Target, dephospho-CoA kinase from Hyphomicrobiales (possibly one domain of it): MKIIGLTGSIAMGKSTTASFFKQAGIPVFSADEAVQQLYKSNPTVSLIARIFPDVVENGRVNNQELSKILAKDHEKLQILEKTIHPLVRKKEQKFIEKARQQGKELVVLDIPLLFETKSESRVDSVVVVSAPPEIQKKRAMSRPNMSEEKFAILNNRQMSDEEKKERADFVIDTGKDLEDTRKQVLHVIKKLSKDPSLKN

Starting antibody Fv, heavy and light variable domains: VH: EVQLVQSGGDLVQPGGSLRLSCAVSGFTLHRAAMTWVRQAPGRGLEWVSLIVGKNTTEYADSVKGRFTISRDNSKNTLYLQMNSLRVEDTAVYYCARYNTNTPGGAGLDYWGQGTLVTVSS VL: DIQMTQSPSALSASVGDRVTITCQASQDIYKRLNWYQQKPGKAPKLLIYDASNLHTGVPSRFSGGGSGTDFTFTISSLQPEDIATYYCHQYLGWTETFGQGTKVELK

Modelled complex:
């Protein structure tokens, strides 16, 4: 079984690309979805309750109050990230194990900060999603509560798109239409798969 | 300076009731994460109960339904109401604070001096 | 309930010796484990939180390690003031558990 690491800068079309892998029958693990699930369950809720008691009521985390605290306090954000990171990694490991037991040939790990966290060693092939800078900016600015200043901050916190593309095994260009993106996904699947039924 | 000053320990008969107090100073008790831990004579530490946030509480199975943790924010005092006391509840009871708002998790960084509860006929 | 098993239950060592205490959890508790020191007639004192982090003001001869189910606590060079009982403590879920304790004595 080969493990594909899927990454890309903000607003490059990674979620669309991930959906095309799913549509082709490839299991996809989303780190962001795993984090959202963790915030709704133990052990995360009980750990947050002890560290950030002000955001817990009736055994539940108030995500709005938590976000307000984390926006004001960088140290608390780091504590929360260190708390959650091992739990996400455990969910990822269980996902891989399940896919292997099911006889899957390929899986995708959706890892937004793959290079920044030096996560290349956890995957067999790296796929970078990219679009021209003007398209990236246009997509980012269409999001609610996004500004040019906010976009610049978020984009500058990551490794540059050019560096990511240099390190990638495959680059998926989302700058054209969705069908073009889908065909590039199918090409990556064909190159990495030994199963003729996954070739389209 | 953070201080936890305990009171309310006594000798009681089985089936009796007792309320332990833990008066805090040097921090705001409001919504703080607090716990009770007990130690029977010559034995190890046993977690009893916690309170966190607005009214999130949890209890060890051995005391559930008999003990109630609470606090009065106007008095900065944590309480443990103990009902239907048994001989095996005989212990030194400690209140303690979870380290809140600091890096690295929820260690119990400040402890009260302990108060003895003896349940004996 | 998550069971915590400490080893050994008691040990004797000389000043300057390296002391190692282990704690095993009945299930994965990640790094949600603390270590406390308790001297006779005193409340416990926090030494190590989340498996390996030294609490403020604790001497550097104390250290902790491990994750998952197997944890270690080490005193690199035993001092006379380190004679005490040591407890591990898990806090993964809503309920918490202490190990049974390890009594450290001078030879």
């Amino acid at each position: 079984m080969k493990i594909i690491g899927l990454t890309g800068s903000i607003a490059m079309g990674k979620s669309t690309t991930a959906s095309f892998f799913k549509q082709a029958g490839i299991p996809v693990f989303s780190a962001d979805e795993a984090v959202q699930q963790l915030y709704k369950s133990n052990p995360t809720v009980s750990l947050i309750a002890r560290i950030f008691p002000d955001v817990v009521e009736n055994g539940r985390v108030n995500n709005q109050e938590l976000s307000k605290i984390l926006a004001k306090d960088h140290e608390k954000l780091q504590i929360l990230e260190k708390t959650i990171h091992p739990l996400v990694r455990k969910k990822e490991q269980k996902f891989i194990e399940k896919a292997r037991q099911q006889g899957k040939e390929l899986v995708v790990l959706d890892i937004p900060l793959l290079f920044e966290t030096k996560s290349e060693s956890r995957v067999d092939s790296v796929v970078v999603v990219s679009a021209p800078p003007e398209i990236q900016k246009k997509r980012a600015m269409s999001r609610p509560n996004m500004s040019e200043e906010k976009f610049a901050i978020l984009n500058n916190r990551q490794m540059s798109d050019e560096e990511k593309k240099e390190r990638a095994d495959f680059v998926i260009d989302t700058g054209k239409d969705l069908e073009d993106t889908r065909k590039q996904v199918l090409h990556v699947i064909k190159k990495l798969s030994k199963d003729p039924s996954l070739k389209n | 300076e953070v201080q936890l000053v305990q009171s309310g320990g006594d000798l009681v008969q089985p089936g009796g009731s007792l309320r332990l107090s833990c008066a805090v100073s040097g921090f705001t008790l409001h919504r703080a994460a607090m716990t009770w831990v007990r130690q029977a004579p010559g034995r190890g530490l046993e977690w009893v109960s916690l309170i966190v946030g607005k009214n999130t509480t949890e209890y060890a199975d051995s005391v559930k339904g008999r003990f109630t943790i609470s606090r009065d924010n106007s008095k900065n005092t944590l309480y443990l109401q103990m009902n239907s006391l048994r001989v095996e509840d005989t212990a030194v009871y400690y209140c303690a604070r979870y380290n809140t708002n600091t890096p690295g998790g929820a260690g119990l960084d400040y402890w009260g001096q302990g108060t003895l509860v003896t349940v004996s006929s | 309930d998550i069971q915590m098993t400490q080893s050994p239950s008691a040990l004797s060592a000389s000043v300057g010796d390296r002391v190692t205490i282990t704690c095993q959890a009945s299930q994965d508790i990640y790094k949600r484990l603390n270590w406390y020191q308790q001297k006779p007639g005193k409340a416990p004192k926090l030494l190590i939180y989340d498996a390996s982090n030294l609490h403020t003001g604790v001497p550097s001869r104390f250290s902790g390690g491990g994750s998952g189910t197997d944890f270690t606590f080490t005193i690199s060079s035993l001092q006379p003031e380190d004679i005490a009982t040591y407890y591990c403590h898990q806090y993964l879920g809503w309920t918490e558990t202490f190990g049974q304790g390890t009594k450290v004595e001078l030879k």

The site was a mostly helical surface of the target, made up of a stretch from Asn42 to Gly59, whose ends lay in loops, and helical residues between Glu75 and Lys90. In the starting design, the heavy-chain loops lay against target Ala49, Arg50, Pro53 and Ile79, with salt bridges to Asp54 and Glu57. The light-chain loops covered target Pro43, Val45, Ser46, Leu47 and Leu87, with salt bridges to Arg50 and Lys90.

Every structure and every verdict on binding here was computed, and none was measured. Residues are numbered sequentially along each chain, not by an antibody numbering scheme. Each step was made on the best design so far and compared with it.

Step 1, heavy-chain Tyr98→His, was predicted to be beneficial. This CDR-H3 residue rested against target Arg50 both before and after the change. Around it, light-chain Tyr91 gained a backbone hydrogen bond to Arg50 and light-chain Trp94 settled against target Asn42, while heavy-chain Lys54 lost its salt bridge to target Glu57. Histidine offers a flat ring in less space than tyrosine, which may have let the light chain close in around the arginine. His98 was carried forward.

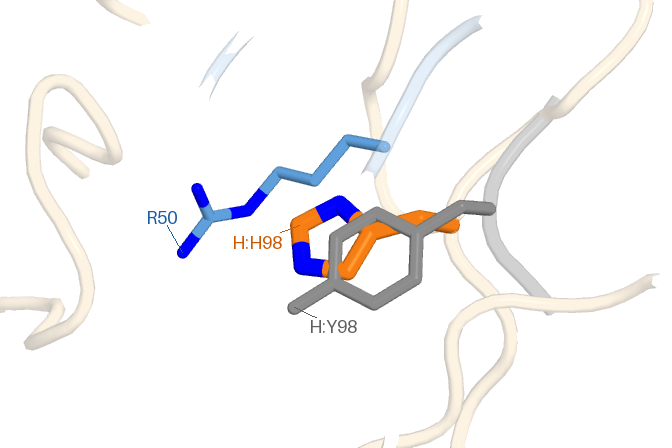
Heavy-chain Tyr98→His beside target Arg50, with the old side chain in gray, the new one in orange and the target in blue. The close-ups each come from a single predicted structure, whose polar contacts are dashed; the text counts only contacts that most of the models share.

Step 2, light-chain Arg32→Gly/Leu92→Tyr, gave a large predicted loss. Arg32 in CDR-L1 had lain against target Leu47, and Leu92 in CDR-L3 had contacted target Pro43 and hydrogen-bonded to Ser46 through its backbone. The variant could not be placed on the target with confidence, so no new contacts could be read from it. Removing one side chain while enlarging another may have spoiled the fit of the light chain, but the two effects could not be separated. Neither change was kept.

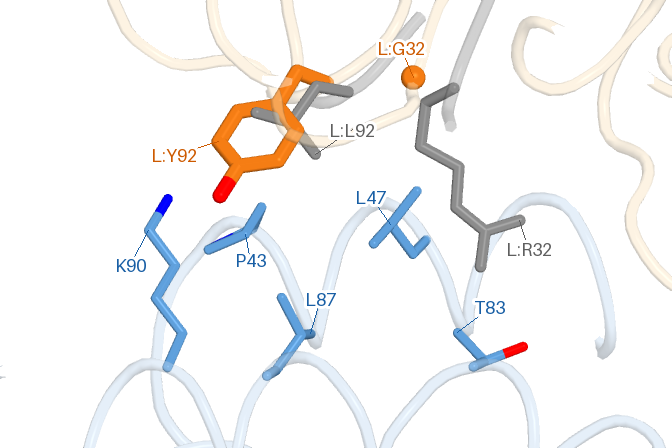
Light-chain Arg32→Gly/Leu92→Tyr, with target Pro43, Leu47, Thr83, Leu87 and Lys90.

In step 3, light-chain Tyr30→Phe/Arg32→Tyr brought a predicted gain. Phe30 covered target Pro86, Leu87 and Lys90 just as the tyrosine had, so those contacts did not need the hydroxyl. Tyr32 kept the arginine's contact with target Leu47, extended it to Pro86, and formed a hydrogen bond to the backbone of Thr83. An aromatic ring with a polar tip plausibly suited this largely nonpolar patch better than a flexible, charged chain. The new contacts arose at position 32, although this step could not divide the credit between the changes. Both were carried forward.

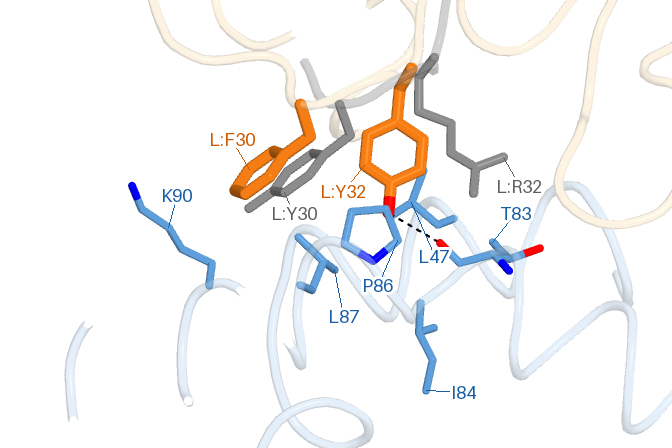
Light-chain Tyr30→Phe/Arg32→Tyr among target Leu47, Thr83, Pro86, Leu87 and Lys90.

Step 4 made the single change heavy-chain Gly104→Phe, which was predicted to be deleterious. Neither residue made a lasting contact with the target, so the contacts did not explain the result. Glycine allows backbone conformations that other residues adopt poorly, and CDR-H3 may have needed that freedom. Gly104 stayed.

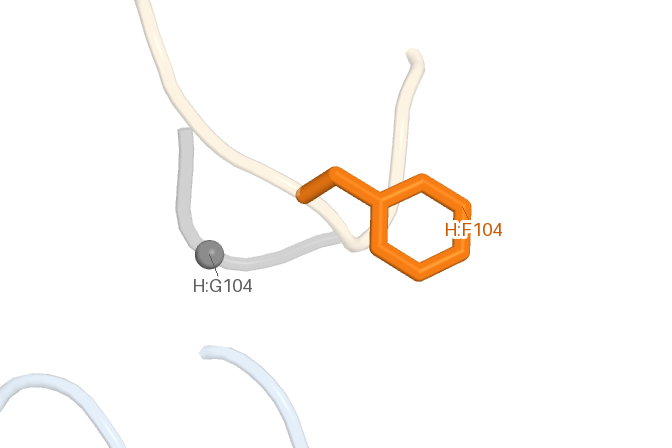
Heavy-chain Gly104→Phe, with the old binder laid onto the new pose and no target residue near enough to be drawn.

A predicted loss followed from step 5, heavy-chain Thr100→Val/light-chain Tyr32→Lys. Thr100 in CDR-H3 had rested against target Pro53, whereas the valine found no stable partner in this model. Lys32 still reached target Leu47, but the Pro86 contact and the hydrogen bond to the Thr83 backbone were gone. Lysine, like the original arginine, supplied an aliphatic stem without a broad ring. Since both positions gave up contacts, either could have contributed, and the pair was dropped.

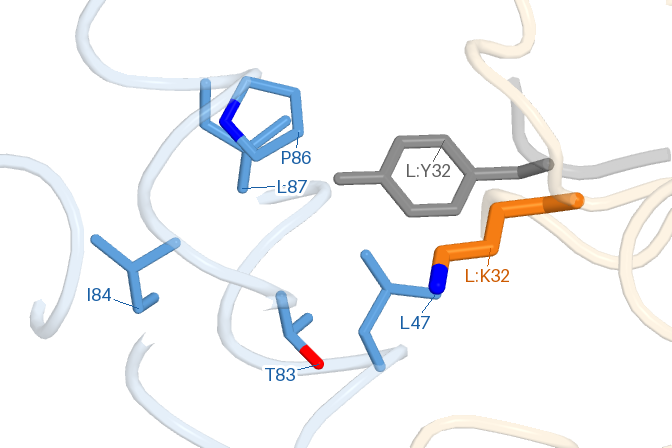
Light-chain Tyr32→Lys, with target Leu47, Thr83, Ile84, Pro86 and Leu87.

Heavy-chain Gly105→Leu, in step 6, was predicted to be deleterious. Position 105 did not engage the target consistently with either residue, but contacts with target Arg50 suffered. The neighbouring heavy-chain Ala106 no longer lay against it, and light-chain Tyr91 lost its backbone hydrogen bond to it. This suggested that a bulky side chain reshaped CDR-H3 and disturbed the residues surrounding the arginine. The glycine was retained.

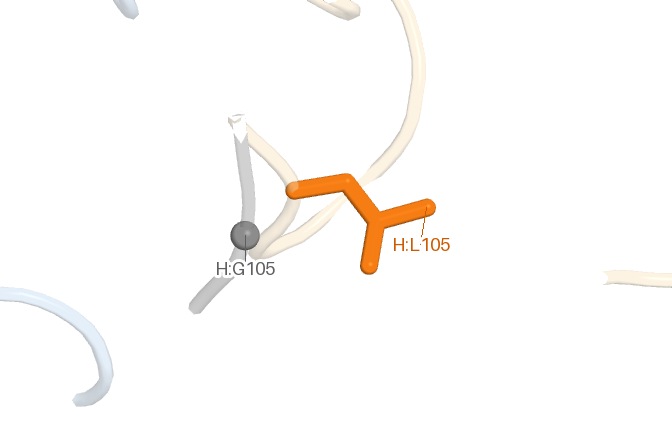
Heavy-chain Gly105→Leu, with no target residue near enough to be drawn.

Step 7, heavy-chain Ala32→Tyr/Thr100→Val, was predicted to be neutral. In CDR-H1, the tyrosine only grazed target Pro53, as the alanine had, so its extra bulk added no real packing. Val100 kept the threonine's contact with Pro53 and also reached target Ile51. Meanwhile heavy-chain Arg31, next to the new tyrosine, lost both its packing and its salt bridge with target Asp54. A hydrophobic gain and an electrostatic loss may have cancelled. The best design so far was unchanged.

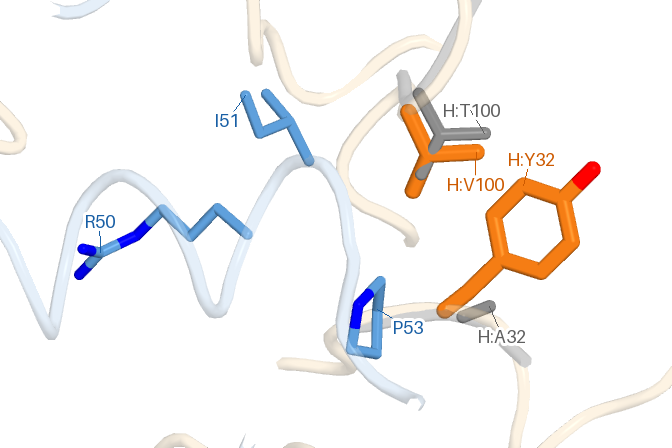
Heavy-chain Ala32→Tyr/Thr100→Val near target Arg50, Ile51 and Pro53.

Step 8 combined heavy-chain Asn55→Thr/light-chain Tyr32→Leu, for a predicted loss. In CDR-H2, Thr55 formed a hydrogen bond to target Asn58, which the asparagine had only brushed. Leu32 preserved the contact with target Leu47 but gave up Pro86 and the bond to the Thr83 backbone. Leucine is hydrophobic, but it is shorter than tyrosine and its side chain cannot donate a hydrogen bond. Whatever the new bond to Asn58 was worth, it did not make the pair favorable, and neither change was adopted.

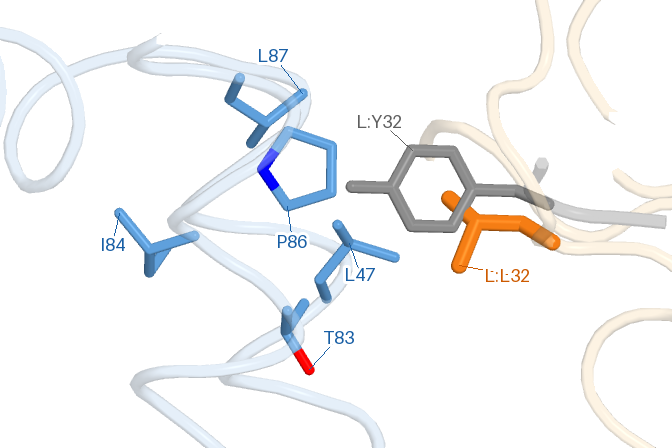
Light-chain Tyr32→Leu, with target Leu47, Thr83, Ile84, Pro86 and Leu87.

In step 9, heavy-chain Thr102→Glu/light-chain Tyr32→Ala was predicted to be deleterious. Thr102 in CDR-H3 had been in marginal contact with target Ile79, and the glutamate found no lasting partner for its charge. Ala32 scarcely reached target Leu47 and lost the tyrosine's other contacts. Light-chain Leu92 picked up a contact with Leu47, but this apparently did not make up for what was removed. The pair was discarded.

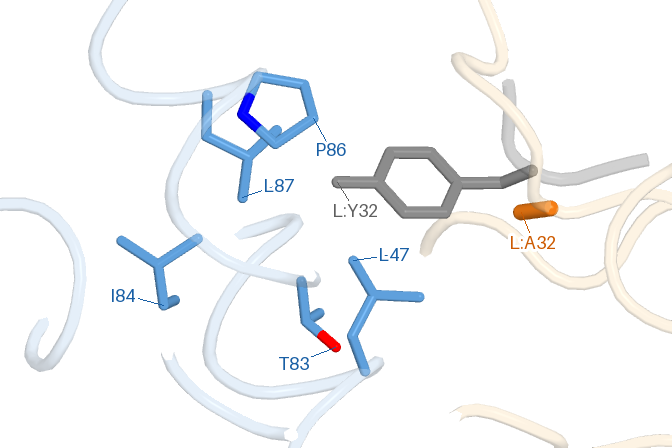
Light-chain Tyr32→Ala, with target Leu47, Thr83, Ile84, Pro86 and Leu87.

Light-chain Tyr32→Asn, made alone in step 10, produced a predicted loss. The short, polar side chain only skimmed target Leu47 and reproduced neither the Pro86 contact nor the bond to Thr83. Heavy-chain Gly104 gained a backbone hydrogen bond to Thr83, while heavy-chain Thr56 lost its bond to the backbone of target Asn58. Because this step isolated position 32, it gave direct support for keeping the tyrosine. Hydrogen-bonding ability seemed insufficient without the reach and surface of the ring.

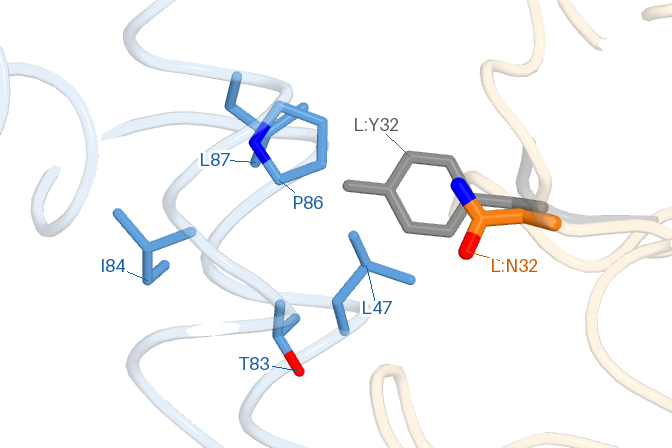
Light-chain Tyr32→Asn, with target Leu47, Thr83, Ile84, Pro86 and Leu87.

Step 11, heavy-chain His98→Met/Gly104→Asn, was predicted to be strongly deleterious. Met98 still lay against target Arg50, heavy-chain Thr100 gained a contact with the same arginine, and position 104 remained clear of the target. The contacts therefore did not account for so large a drop. A flexible methionine may have supported Arg50 less well than a ring, or the loop may again have missed its glycine. Both changes were left behind.

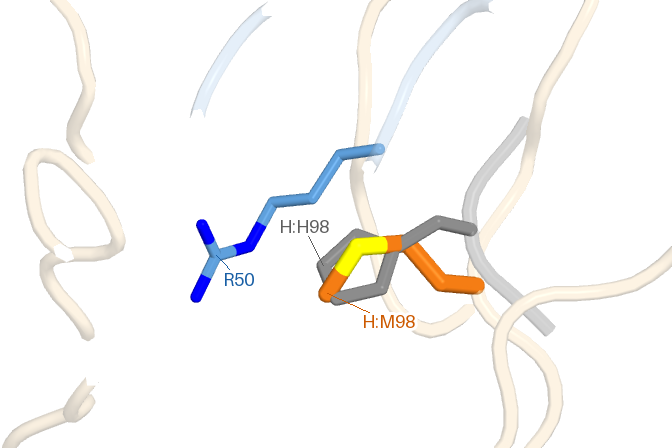
Heavy-chain His98→Met beside target Arg50.

A large predicted loss came from step 12, heavy-chain Gly53→Asp/light-chain Tyr32→Ile. Gly53 in CDR-H2 had lightly touched target Pro53 and Val56. The aspartate instead sat at the fringe of Val56, Glu57 and Asn58, and the adjacent heavy-chain Lys54 lost its contact with Glu57. Placing a negative charge near that glutamate may have been unfavorable. Ile32, like leucine, held only target Leu47. The drop was greater than with leucine, which hinted at a cost from Asp53, though no variant tested it alone. Neither change was retained.

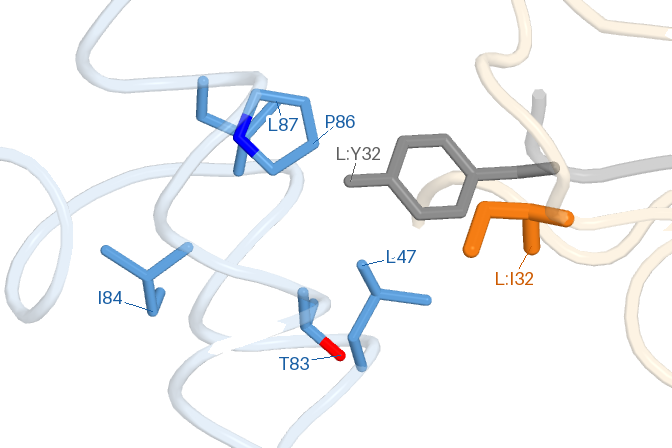
Light-chain Tyr32→Ile, with target Leu47, Thr83, Ile84, Pro86 and Leu87.

Step 13, heavy-chain Thr100→Val/Pro103→Asn, was predicted to be beneficial. Where Thr100 had contacted target Pro53, Val100 lay against Ile51 and Ile79. Pro103 had previously covered Ile79, and its replacement made only a glancing contact with target Lys82. Valine is about the size of threonine but wholly nonpolar, a good match for isoleucines, and removing the proline may have let the loop shift to place it there. Val100 had also appeared in a losing pair and a neutral one, so the gain could be assigned only to this combination. Both changes were carried forward.

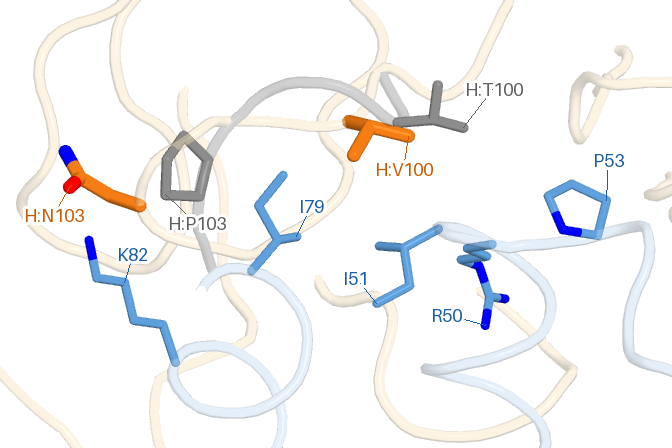
Heavy-chain Thr100→Val/Pro103→Asn, with target Arg50, Ile51, Pro53, Ile79 and Lys82.

Heavy-chain Asn55→Thr/Gly104→Leu, in step 14, resulted in a predicted loss. Asn55 had brushed target Glu57 and Asn58, while Thr55 only grazed Asn58, without the hydrogen bond seen in step 8. Gly104 had lain loosely against target Ile79, Lys82 and Thr83, and the leucine held none of them. Heavy-chain Val100 gave up Ile79 and gained Pro53, which suggested that the loop had moved. Heavy-chain Asn101 gained a backbone hydrogen bond with target Ile51, and light-chain Asp28 a salt bridge with Lys90, but these were not enough to favor the variant. The pair was not kept.

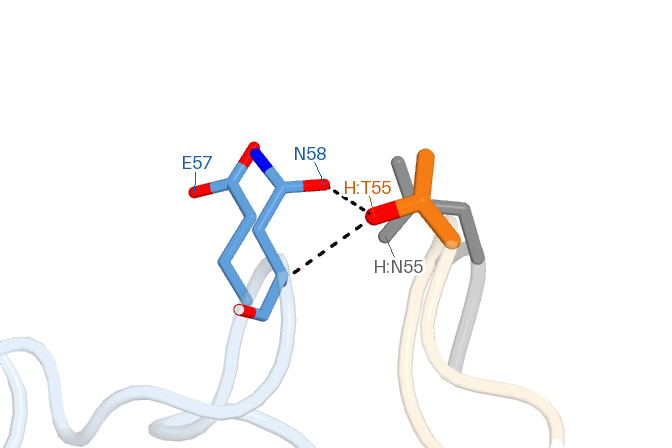
Heavy-chain Asn55→Thr near target Glu57 and Asn58.

The best design overall was the one from step 13, carrying heavy-chain Tyr98→His/Thr100→Val/Pro103→Asn and light-chain Tyr30→Phe/Arg32→Tyr. It showed a large predicted gain over the start, and its interface was modelled with confidence.

Final sequence: VH: EVQLVQSGGDLVQPGGSLRLSCAVSGFTLHRAAMTWVRQAPGRGLEWVSLIVGKNTTEYADSVKGRFTISRDNSKNTLYLQMNSLRVEDTAVYYCARHNVNTNGGAGLDYWGQGTLVTVSS VL: DIQMTQSPSALSASVGDRVTITCQASQDIFKYLNWYQQKPGKAPKLLIYDASNLHTGVPSRFSGGGSGTDFTFTISSLQPEDIATYYCHQYLGWTETFGQGTKVELK

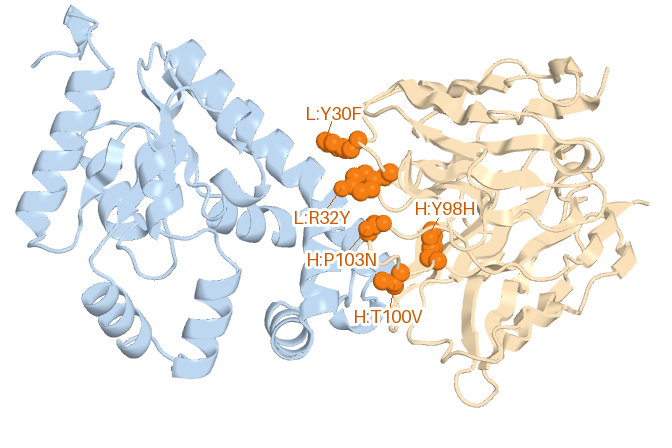
The whole final complex, with the target in pale blue, the binder in pale orange and the side chains that differ from the start as orange spheres.

The predictions favored a binder that enclosed target Arg50. Heavy-chain Ala33, His98 and Ala106 lay against it, with histidine preferred to tyrosine at 98. Light-chain Glu96 supplied the opposite charge, and the backbones of light-chain Tyr91, Gly93 and Trp94 supplied hydrogen bonds. Nearby, the large ring of Trp94 covered target Asn42, Val45, Ser46 and Ala49, light-chain Leu92 covered Pro43, heavy-chain Val52 covered Ala49 and Pro53, and heavy-chain Arg31 paired with Asp54.

On the patch around target Leu47, Pro86 and Leu87, the models favored aromatic residues: light-chain Phe30, and above all light-chain Tyr32, which could both cover Leu47 and bond to the Thr83 backbone. Against target Ile51 and Ile79, they favored the small hydrophobic heavy-chain Val100, in company with Asn103.

The predictions argued against replacing light-chain Tyr32 with small, aliphatic or positively charged residues, although only asparagine was tested against it alone. They also argued against giving side chains to heavy-chain Gly104 or Gly105 and, less certainly, against placing an acid near target Glu57.